The target was bacterial small ribosomal subunit protein bS20, a helical protein that binds 16S ribosomal RNA. Its site lay mostly along helices, where lysines and arginines surround a patch of hydrophobic side chains.

Target sequence: MANYKSAKKRIKVADRNRVQNSLVKSRARTAMKKVVRALGDNSTDLESLTKLAVSELDKAQAKGVLHKNAVARHKSRLMKKVNATAQA

Starting minibinder, 81 residues: PPPPEEEKEELESAFEALLKELEEAEEEEPENPFDAAMDIIEDAIDIIIKFRKEYGEEAAKAVAEKAEYIIDKILAFVDNQ

Folding the sequences together gives this model.
């Protein structure tokens, strides 16, 4: 029979991780929407918003929401597109 | 500058393509729905940049507004998984 204290600890840890993963997804979603809006408006804030989105993607990697290879791909594609806009 | 009718047709085509990507993501039940959502967002960004170059700032803003709608839908789908 599993140790009741150990089983209770695992449930608490899993619930905390679920909440933190949801928060990380929400932060990344908000950051990406701001980048999209800034692109549409040609906002001078585009570079700073892009850096924020990159930071939120890094946080998603740290929490295990995204694999490091996926994060690297998304960051690379995002920076390439934003840099192309700046040179236009 | 390109005629307004060509711009409208291309905008509708771009929106339909993004909507198709959303529908495919919802049907395929991807292993990581958040990763799939990021791919759709990146495709939307490409379209915004293209429209700015081809049709100007107002067209880019129009695409971005439509893209925000699709992004909200895919991210809501991700949250429900």
């Amino acid at each position: 029979m599993a140790n009741y204290k150990s089983a209770k600890k695992r449930i608490k840890v899993a619930d905390r991780n679920r909440v933190q993963n949801s928060l990380v997804k929400s932060r990344a979603r908000t950051a990406m929407k701001k980048v999209v809006r800034a692109l549409g408006d040609n906002s001078t804030d585009l570079e700073s918003l892009t850096k924020l989105a990159v930071s939120e993607l890094d946080k998603a990697q740290a929490k295990g929401v995204l694999h490091k290879n996926a994060v690297a791909r998304h960051k690379s594609r995002l920076m390439k597109k934003v840099n192309a806009t700046a040179q236009a | 500058p390109p005629p307004p009718e060509e711009e409208k047709e291309e905008l509708e085509s771009a929106f339909e393509a993004l909507l198709k990507e959303l529908e495919e993501a919802e049907e395929e039940e991807p292993e990581n729905p958040f990763d799939a959502a990021m791919d759709i967002i990146e495709d939307a960004i490409d379209i915004i940049i293209k429209f700015r170059k081809e049709y100007g700032e107002e067209a880019a803003k129009a695409v971005a507004e439509k893209a925000e709608y699709i992004i909200d839908k895919i991210l809501a789908f991700v949250d429900n998984q």

At the start, binder helix 2 lay against the target's Met32, Leu39 and Leu66 and paired its acidic residues with Arg73, Arg77 and Lys81. Binder helix 3 reached the target's Arg29, Lys33, Val36 and Asn42. All structures and outcomes here were predicted, with no affinity measurements behind them. Each trial mutated the reference, meaning the best design so far, and was compared with it. Mutations were carried forward only when the trial ranked better.

Trial 1 combined I41T and R52S and ranked worse. On binder helix 2, Arg52 had hydrogen bonded to the backbone of target Leu39 and rested against Asn42, whereas the short serine made no lasting contact. Binder Thr41 still met target Met32 as isoleucine had, so losing the arginine's reach was the likelier cost.

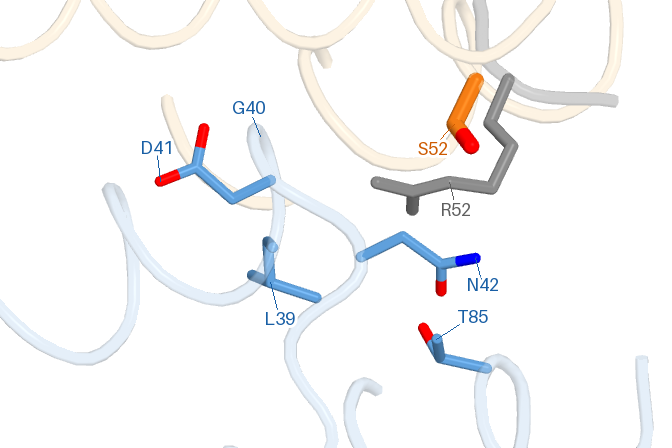
R52S is shown with the old side chain in gray, the new one in orange, and target residues including Leu39, Gly40 and Asn42 in blue. Dashes in these pictures mark polar contacts in a single prediction; the text goes by what most predictions agree on, which may be fewer bonds.

In trial 2, E42H with E57Y was expected to reduce affinity. Histidine at position 42 of helix 2 gave up a salt bridge to target Arg77 but spread onto Met32, Leu78 and Lys81. On helix 3, Tyr57 exchanged a hydrogen bond to target Asn42 for one to the Gly40 backbone. Wider contact brought no benefit, perhaps because a ring fitted position 42 less well than a flexible chain.

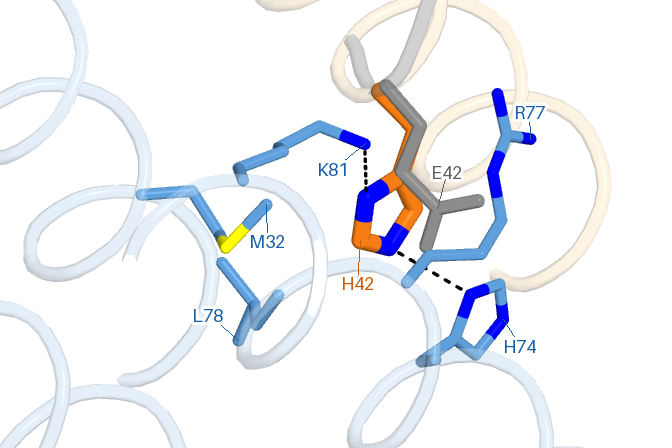
E42H is shown among target Met32, His74, Arg77, Leu78 and Lys81.

I45T and A60L, tested in trial 3, ranked worse. Binder Thr45 kept the isoleucine's contacts with target Leu39 and Lys81 and added Val36, while position 60 only grazed target Gly40 with either side chain. A hydroxyl may have been unwelcome in that largely nonpolar part of the site, although neither mutation was tested alone.

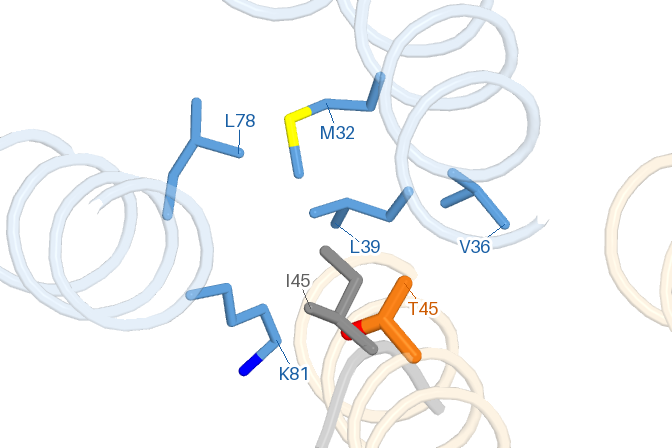
I45T appears with target residues including Val36, Leu39 and Lys81.

Trial 4 made A60W and D79S, both on helix 3, and the design ranked worse. Binder Trp60 reached target Leu39 and hydrogen bonded to its backbone, which alanine had not done. Binder Ser79 lost the aspartate's salt bridge to target Arg29. The contacts did not reveal whether the bulky tryptophan or the small serine was responsible.

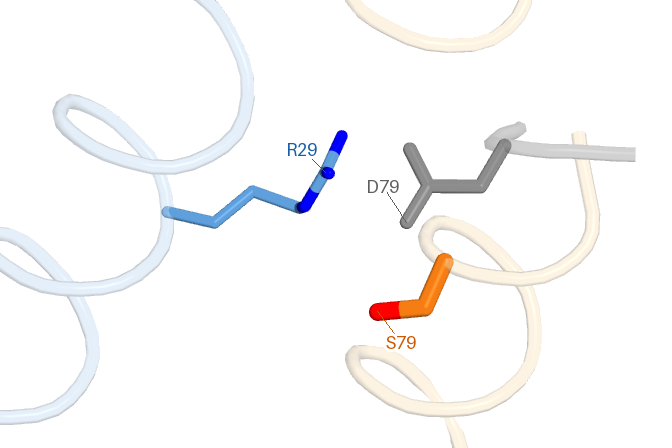
D79S is shown beside target Arg29.

The trial 5 pair, F34I and E68S, was expected to reduce affinity. On helix 2, Ile34 stayed against target Leu66 but traded Ala28 for Lys25, and nearby binder Asn32 lost its hydrogen bond to the target Val65 backbone. Position 68 on helix 3 made only marginal contact before and after. A side chain branched close to the backbone at position 34 may have unsettled this end of the interface.

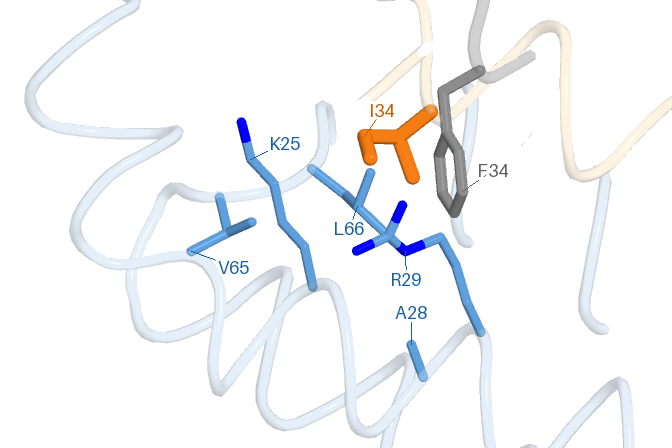
F34I is shown near target Lys25, Ala28, Val65 and Leu66.

Trial 6 introduced V63S, which ranked better and entered the reference. Neither valine nor serine at this helix 3 position touched the target consistently. Elsewhere, binder Glu68 and Ile71 gained contact with target Lys33, and binder Glu57 lost its hydrogen bond to target Asn42. The helix may have settled differently, but no direct contact explained the gain.

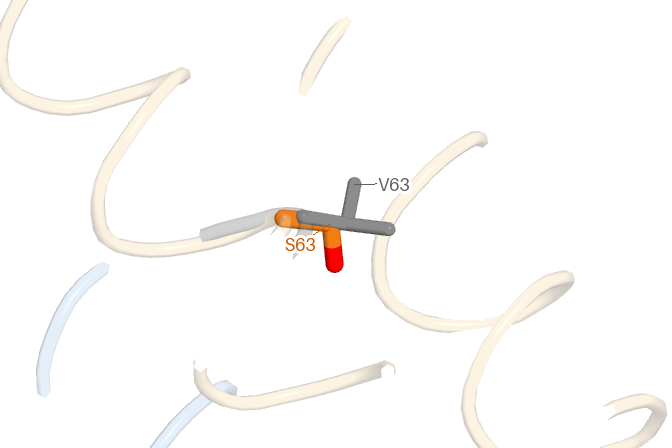
V63S is shown with no target residue near enough to be drawn.

With A64V and D72E, trial 7 ranked worse than the new reference. On helix 3, Val64 pressed against target Gly40, which alanine had only skimmed, and Glu72 preserved the salt bridge to target Lys33. Binder Glu68 no longer rested on target Lys33 and Arg37. Extra bulk at position 64 may have hindered the close approach of the helices.

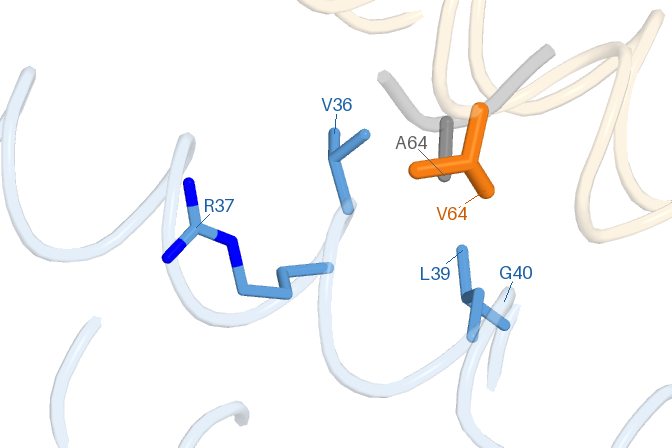
A64V appears with target Val36, Arg37, Leu39 and Gly40.

Trial 8 tested I49V and E57D and ranked about the same. Binder Val49 mostly withdrew from target Lys81, where isoleucine had rested, and position 57 remained at the fringe near target Gly40. Both mutations shortened a side chain while keeping its character, which these edge positions appeared to tolerate.

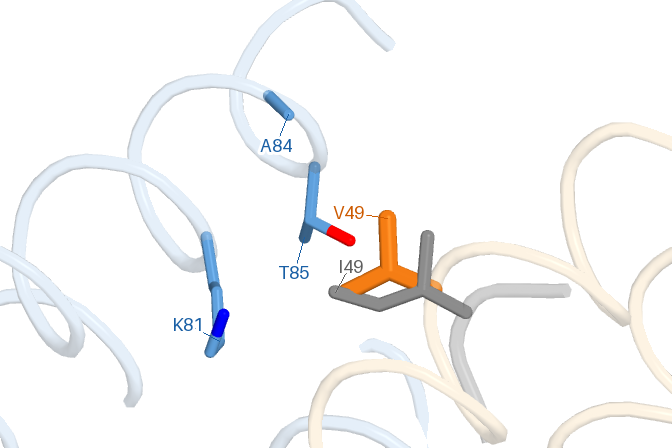
I49V is shown near target Lys81, Ala84 and Thr85.

E42Q, alone in trial 9, left predicted affinity essentially unchanged. Glutamine lost the salt bridge to target Arg77 but still lay against that residue and formed hydrogen bonds to Lys81 and the His74 backbone. Binder Asp46 picked up a salt bridge to target Arg77. The charge at position 42 thus seemed dispensable when a polar side chain of similar shape replaced it.

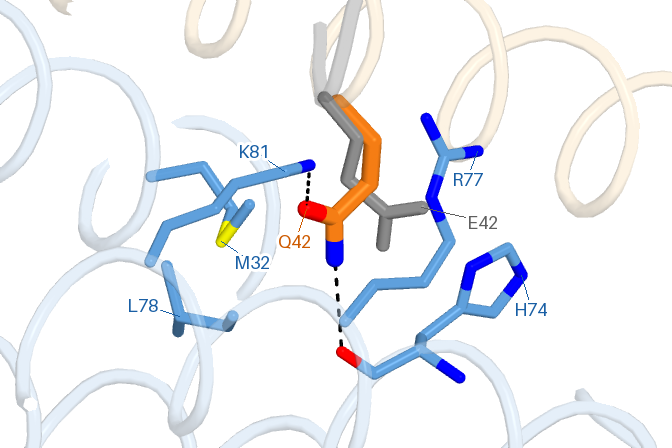
E42Q is shown among target His74, Arg77, Leu78 and Lys81.

Trial 10 brought D39E and I41R into helix 2 and ranked far worse. The salt bridge from position 39 moved from target Arg77 to Arg73, and binder Asp43 also lost its bridge to target Arg77. Binder Arg41 still contacted target Met32, but put a positive charge against a hydrophobic residue on an already basic protein. Either that mismatch or the rearranged charge pairs could have caused the large drop.

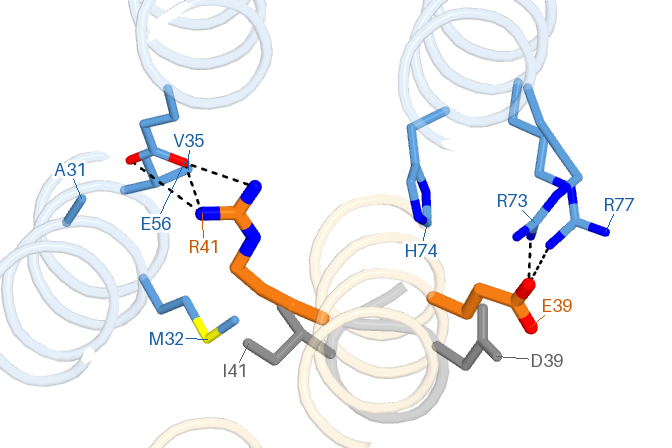
I41R and D39E appear with target residues including Met32, Arg73, His74 and Arg77.

In trial 11, F34L and E68V ranked roughly level with the reference. Binder Leu34 retained the phenylalanine's contacts with target Lys25, Ala28 and Leu66, though not Val65. Binder Val68 stayed against target Lys33 and Arg37 without the glutamate's salt bridge to the latter. Lysine and arginine have long hydrocarbon stems, so nonpolar contact may have been a fair substitute.

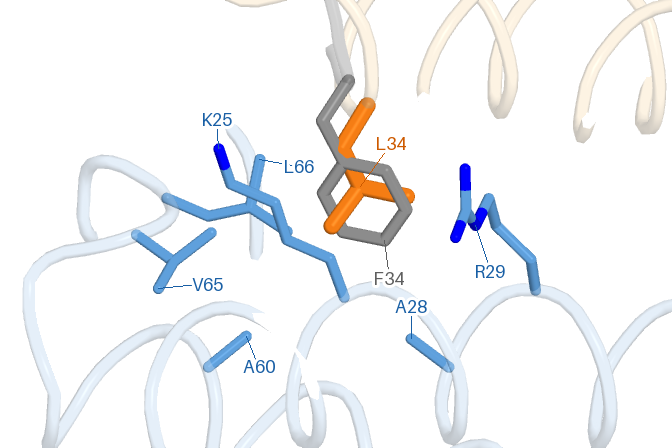
F34L is shown near target Lys25, Ala28, Val65 and Leu66.

Trial 12, I41V with R52Y, was expected to reduce affinity greatly. Binder Val41 remained on target Met32. Binder Tyr52 kept contact with target Asn42 but lost the arginine's hydrogen bonds to the Leu39 and Gly40 backbone. Arginine is well suited to the exposed carbonyls near a helix end, and, as in trial 1, its removal was the more plausible cause.

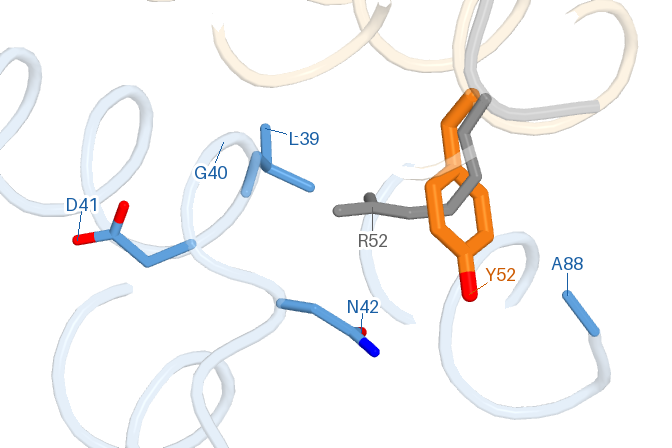
R52Y is shown beside target Leu39, Gly40, Asp41 and Asn42.

F34M and D79I followed in trial 13 and ranked better, so both joined the reference. Binder Met34 lay against target Lys25, Val65 and Leu66, giving up Ala28. Binder Asp79 had by then no salt bridge to target Arg29 and merely brushed Ser22; isoleucine brushed Ser22 and Ser26. The backbone of binder Val78 gained a hydrogen bond to target Lys25. This end of the interface may have fitted more comfortably, but the credit could not be divided.

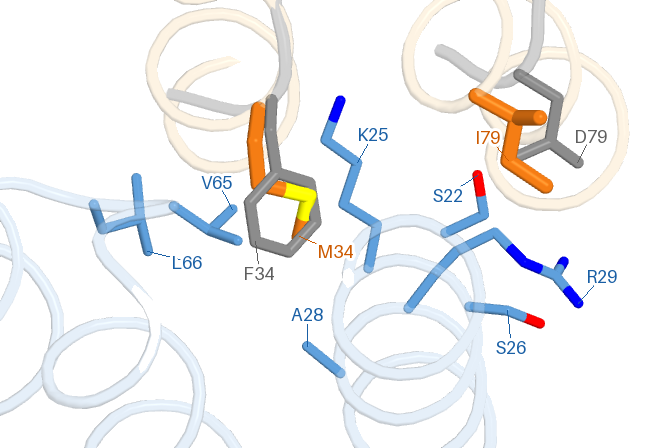
F34M and D79I appear with target residues including Ser22, Lys25, Ser26, Val65 and Leu66.

Trial 14 paired E68L with L75F, was expected to enhance affinity, and became the reference. Binder Leu68 gave up the salt bridge to target Arg37 and lay on Lys33 and Val36. Binder Phe75 covered target Lys25, Ala28 and Arg29, where leucine had met Ser26 and Arg29, and binder Ile79 now reached target Lys25. Together, the mutations probably gave helix 3 a better nonpolar match to the target helix, including the stems of its basic residues.

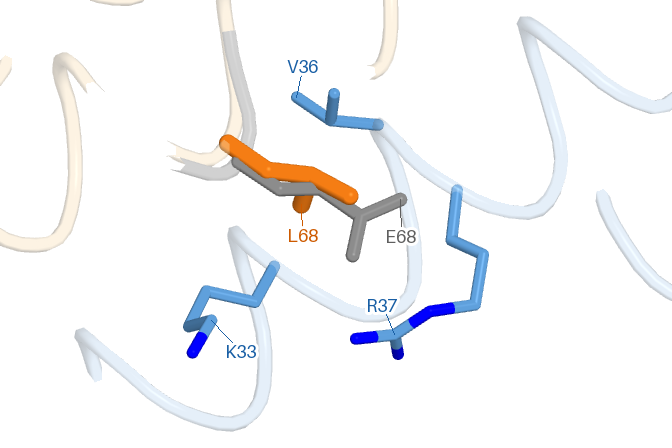
E68L is shown with target Lys33, Val36 and Arg37.

For I41T and E57P in trial 15, the ranking was about unchanged. Binder Thr41 maintained the contact with target Met32, and Pro57, like the glutamate before it, hardly engaged the target. Tolerance of I41T here strengthened the case against R52S in trial 1, although the surrounding sequence differed.

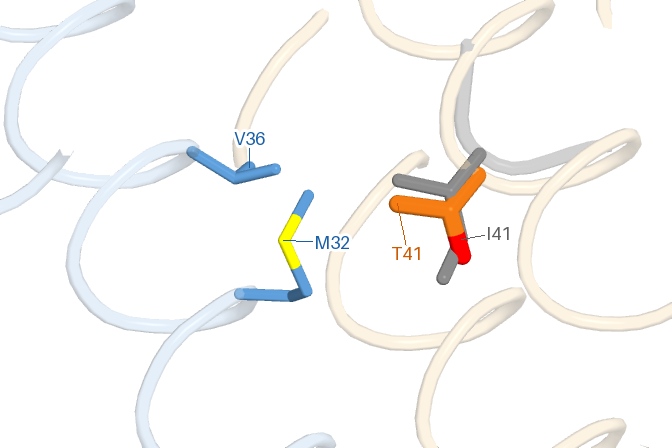
I41T is shown beside target Met32 and Val36.

Trial 16 tested I48R on helix 2, and it ranked worse. Isoleucine had rested on target Leu39; arginine kept that contact and added hydrogen bonds to the Val36 and Arg37 backbone. However, binder Arg52, a turn away, lost its hydrogen bond to target Leu39 and its contact with Asn42. The new arginine seemed to gain its interactions at the expense of a more valuable neighbor.

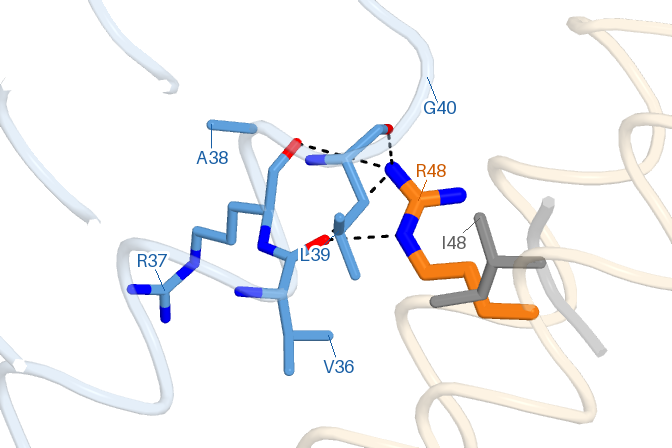
I48R appears with the target stretch from Val36 to Gly40.

The mutations of trial 17, E42Y and I45M, were expected to reduce affinity. Binder Tyr42 still hydrogen bonded to target His74 and reached Leu78, but lost the Arg77 salt bridge and the Lys81 contact. Binder Met45 added target Leu78 to the isoleucine's contacts. Since glutamine had been tolerated at position 42, ring bulk or the altered shape at 45 was a likelier explanation than lost charge.

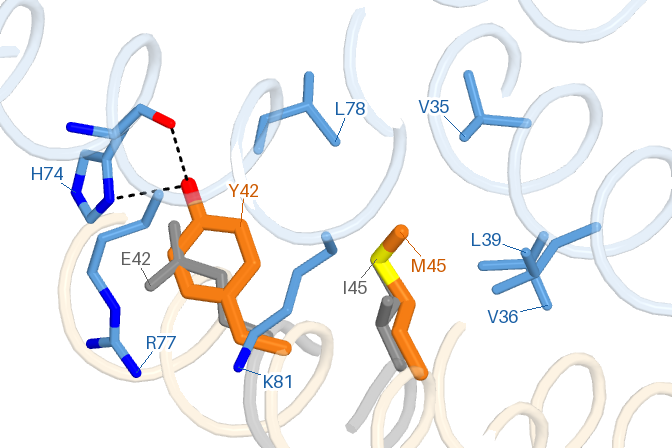
E42Y and I45M are shown with target residues including Leu39, His74, Arg77, Leu78 and Lys81.

Trial 18 combined E57Y and D72E and ranked on a par with the reference. Binder Tyr57 reached target Asp41 and Asn42, and binder Glu72 held the salt bridge to target Lys33. Binder Arg52 lost its hold on target Gly40 and Asn42, possibly offsetting any gain. The result pointed toward E42H and A64V as the liabilities in trials 2 and 7, without proving it.

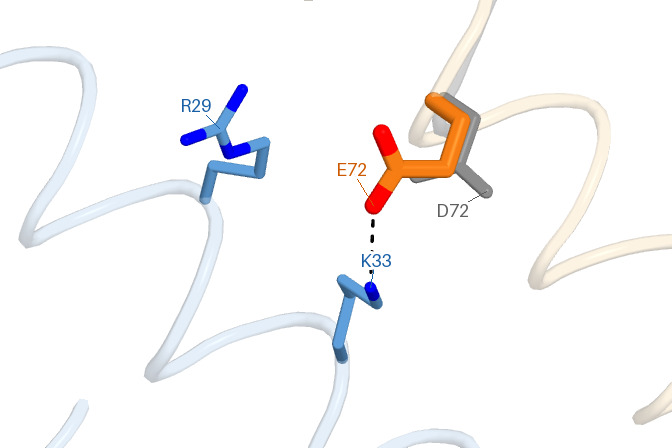
D72E is shown near target Arg29 and Lys33.

In trial 19, P4S made no appreciable difference to predicted affinity. The position lay on binder helix 1, where neither proline nor serine made sustained contact with the target.

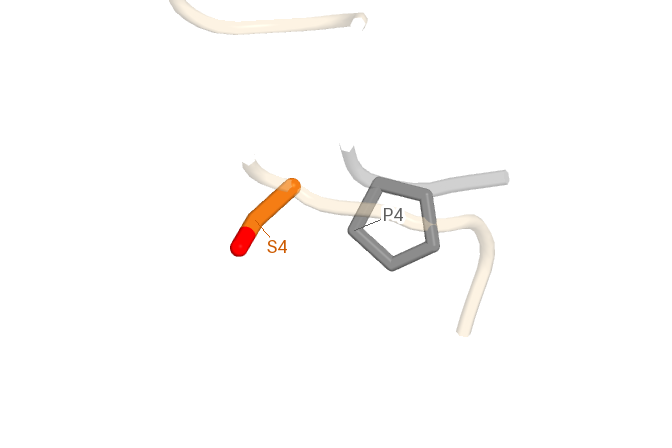
P4S is shown without target residues, as none lay close enough.

The best design overall came from trial 14 and carried F34M, V63S, E68L, L75F and D79I. It ranked far better than the start, and its interface was predicted with confidence.

Final sequence: PPPPEEEKEELESAFEALLKELEEAEEEEPENPMDAAMDIIEDAIDIIIKFRKEYGEEAAKASAEKALYIIDKIFAFVINQ

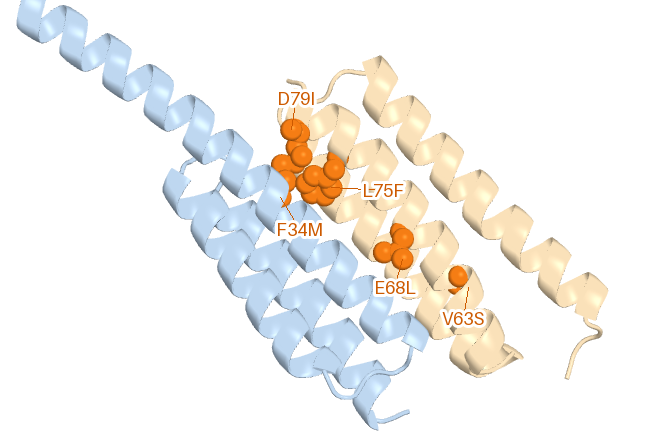
The final complex is shown with the target in pale blue, the binder in pale orange, and side chains that differ from the start as orange spheres.

The predictions favored a binder with a hydrophobic center bordered by acidic residues. On helix 2, Met38 and Ile41 covered target Met32, while Ile45, Ile48 and Ile49 gathered around target Leu39. Binder Asp35, Asp39, Glu42 and Asp46 complemented target Arg73, Arg77 and Lys81, with glutamine serving about as well at 42. At one end, the favored residue was arginine at binder position 52, donating hydrogen bonds to the target backbone at Leu39 and Gly40. At the other, position 34 accepted methionine, phenylalanine or leucine against target Leu66. On helix 3, the preferred combination placed hydrophobic Leu68, Ile71, Phe75 and Ile79 along the target helix from Lys25 to Val36, with an acid at 72 for target Lys33 and serine at the noncontacting position 63.

The predictions argued against replacing binder Arg52 or crowding it with arginine at 48. More tentatively, because the mutations came in pairs, they disfavored arginine at 41, rings at 42, threonine or methionine at 45, and added bulk at 60 or 64. Extra contacts alone did not reliably improve the ranking, and nonpolar contact with the target's lysines and arginines could serve as well as a salt bridge.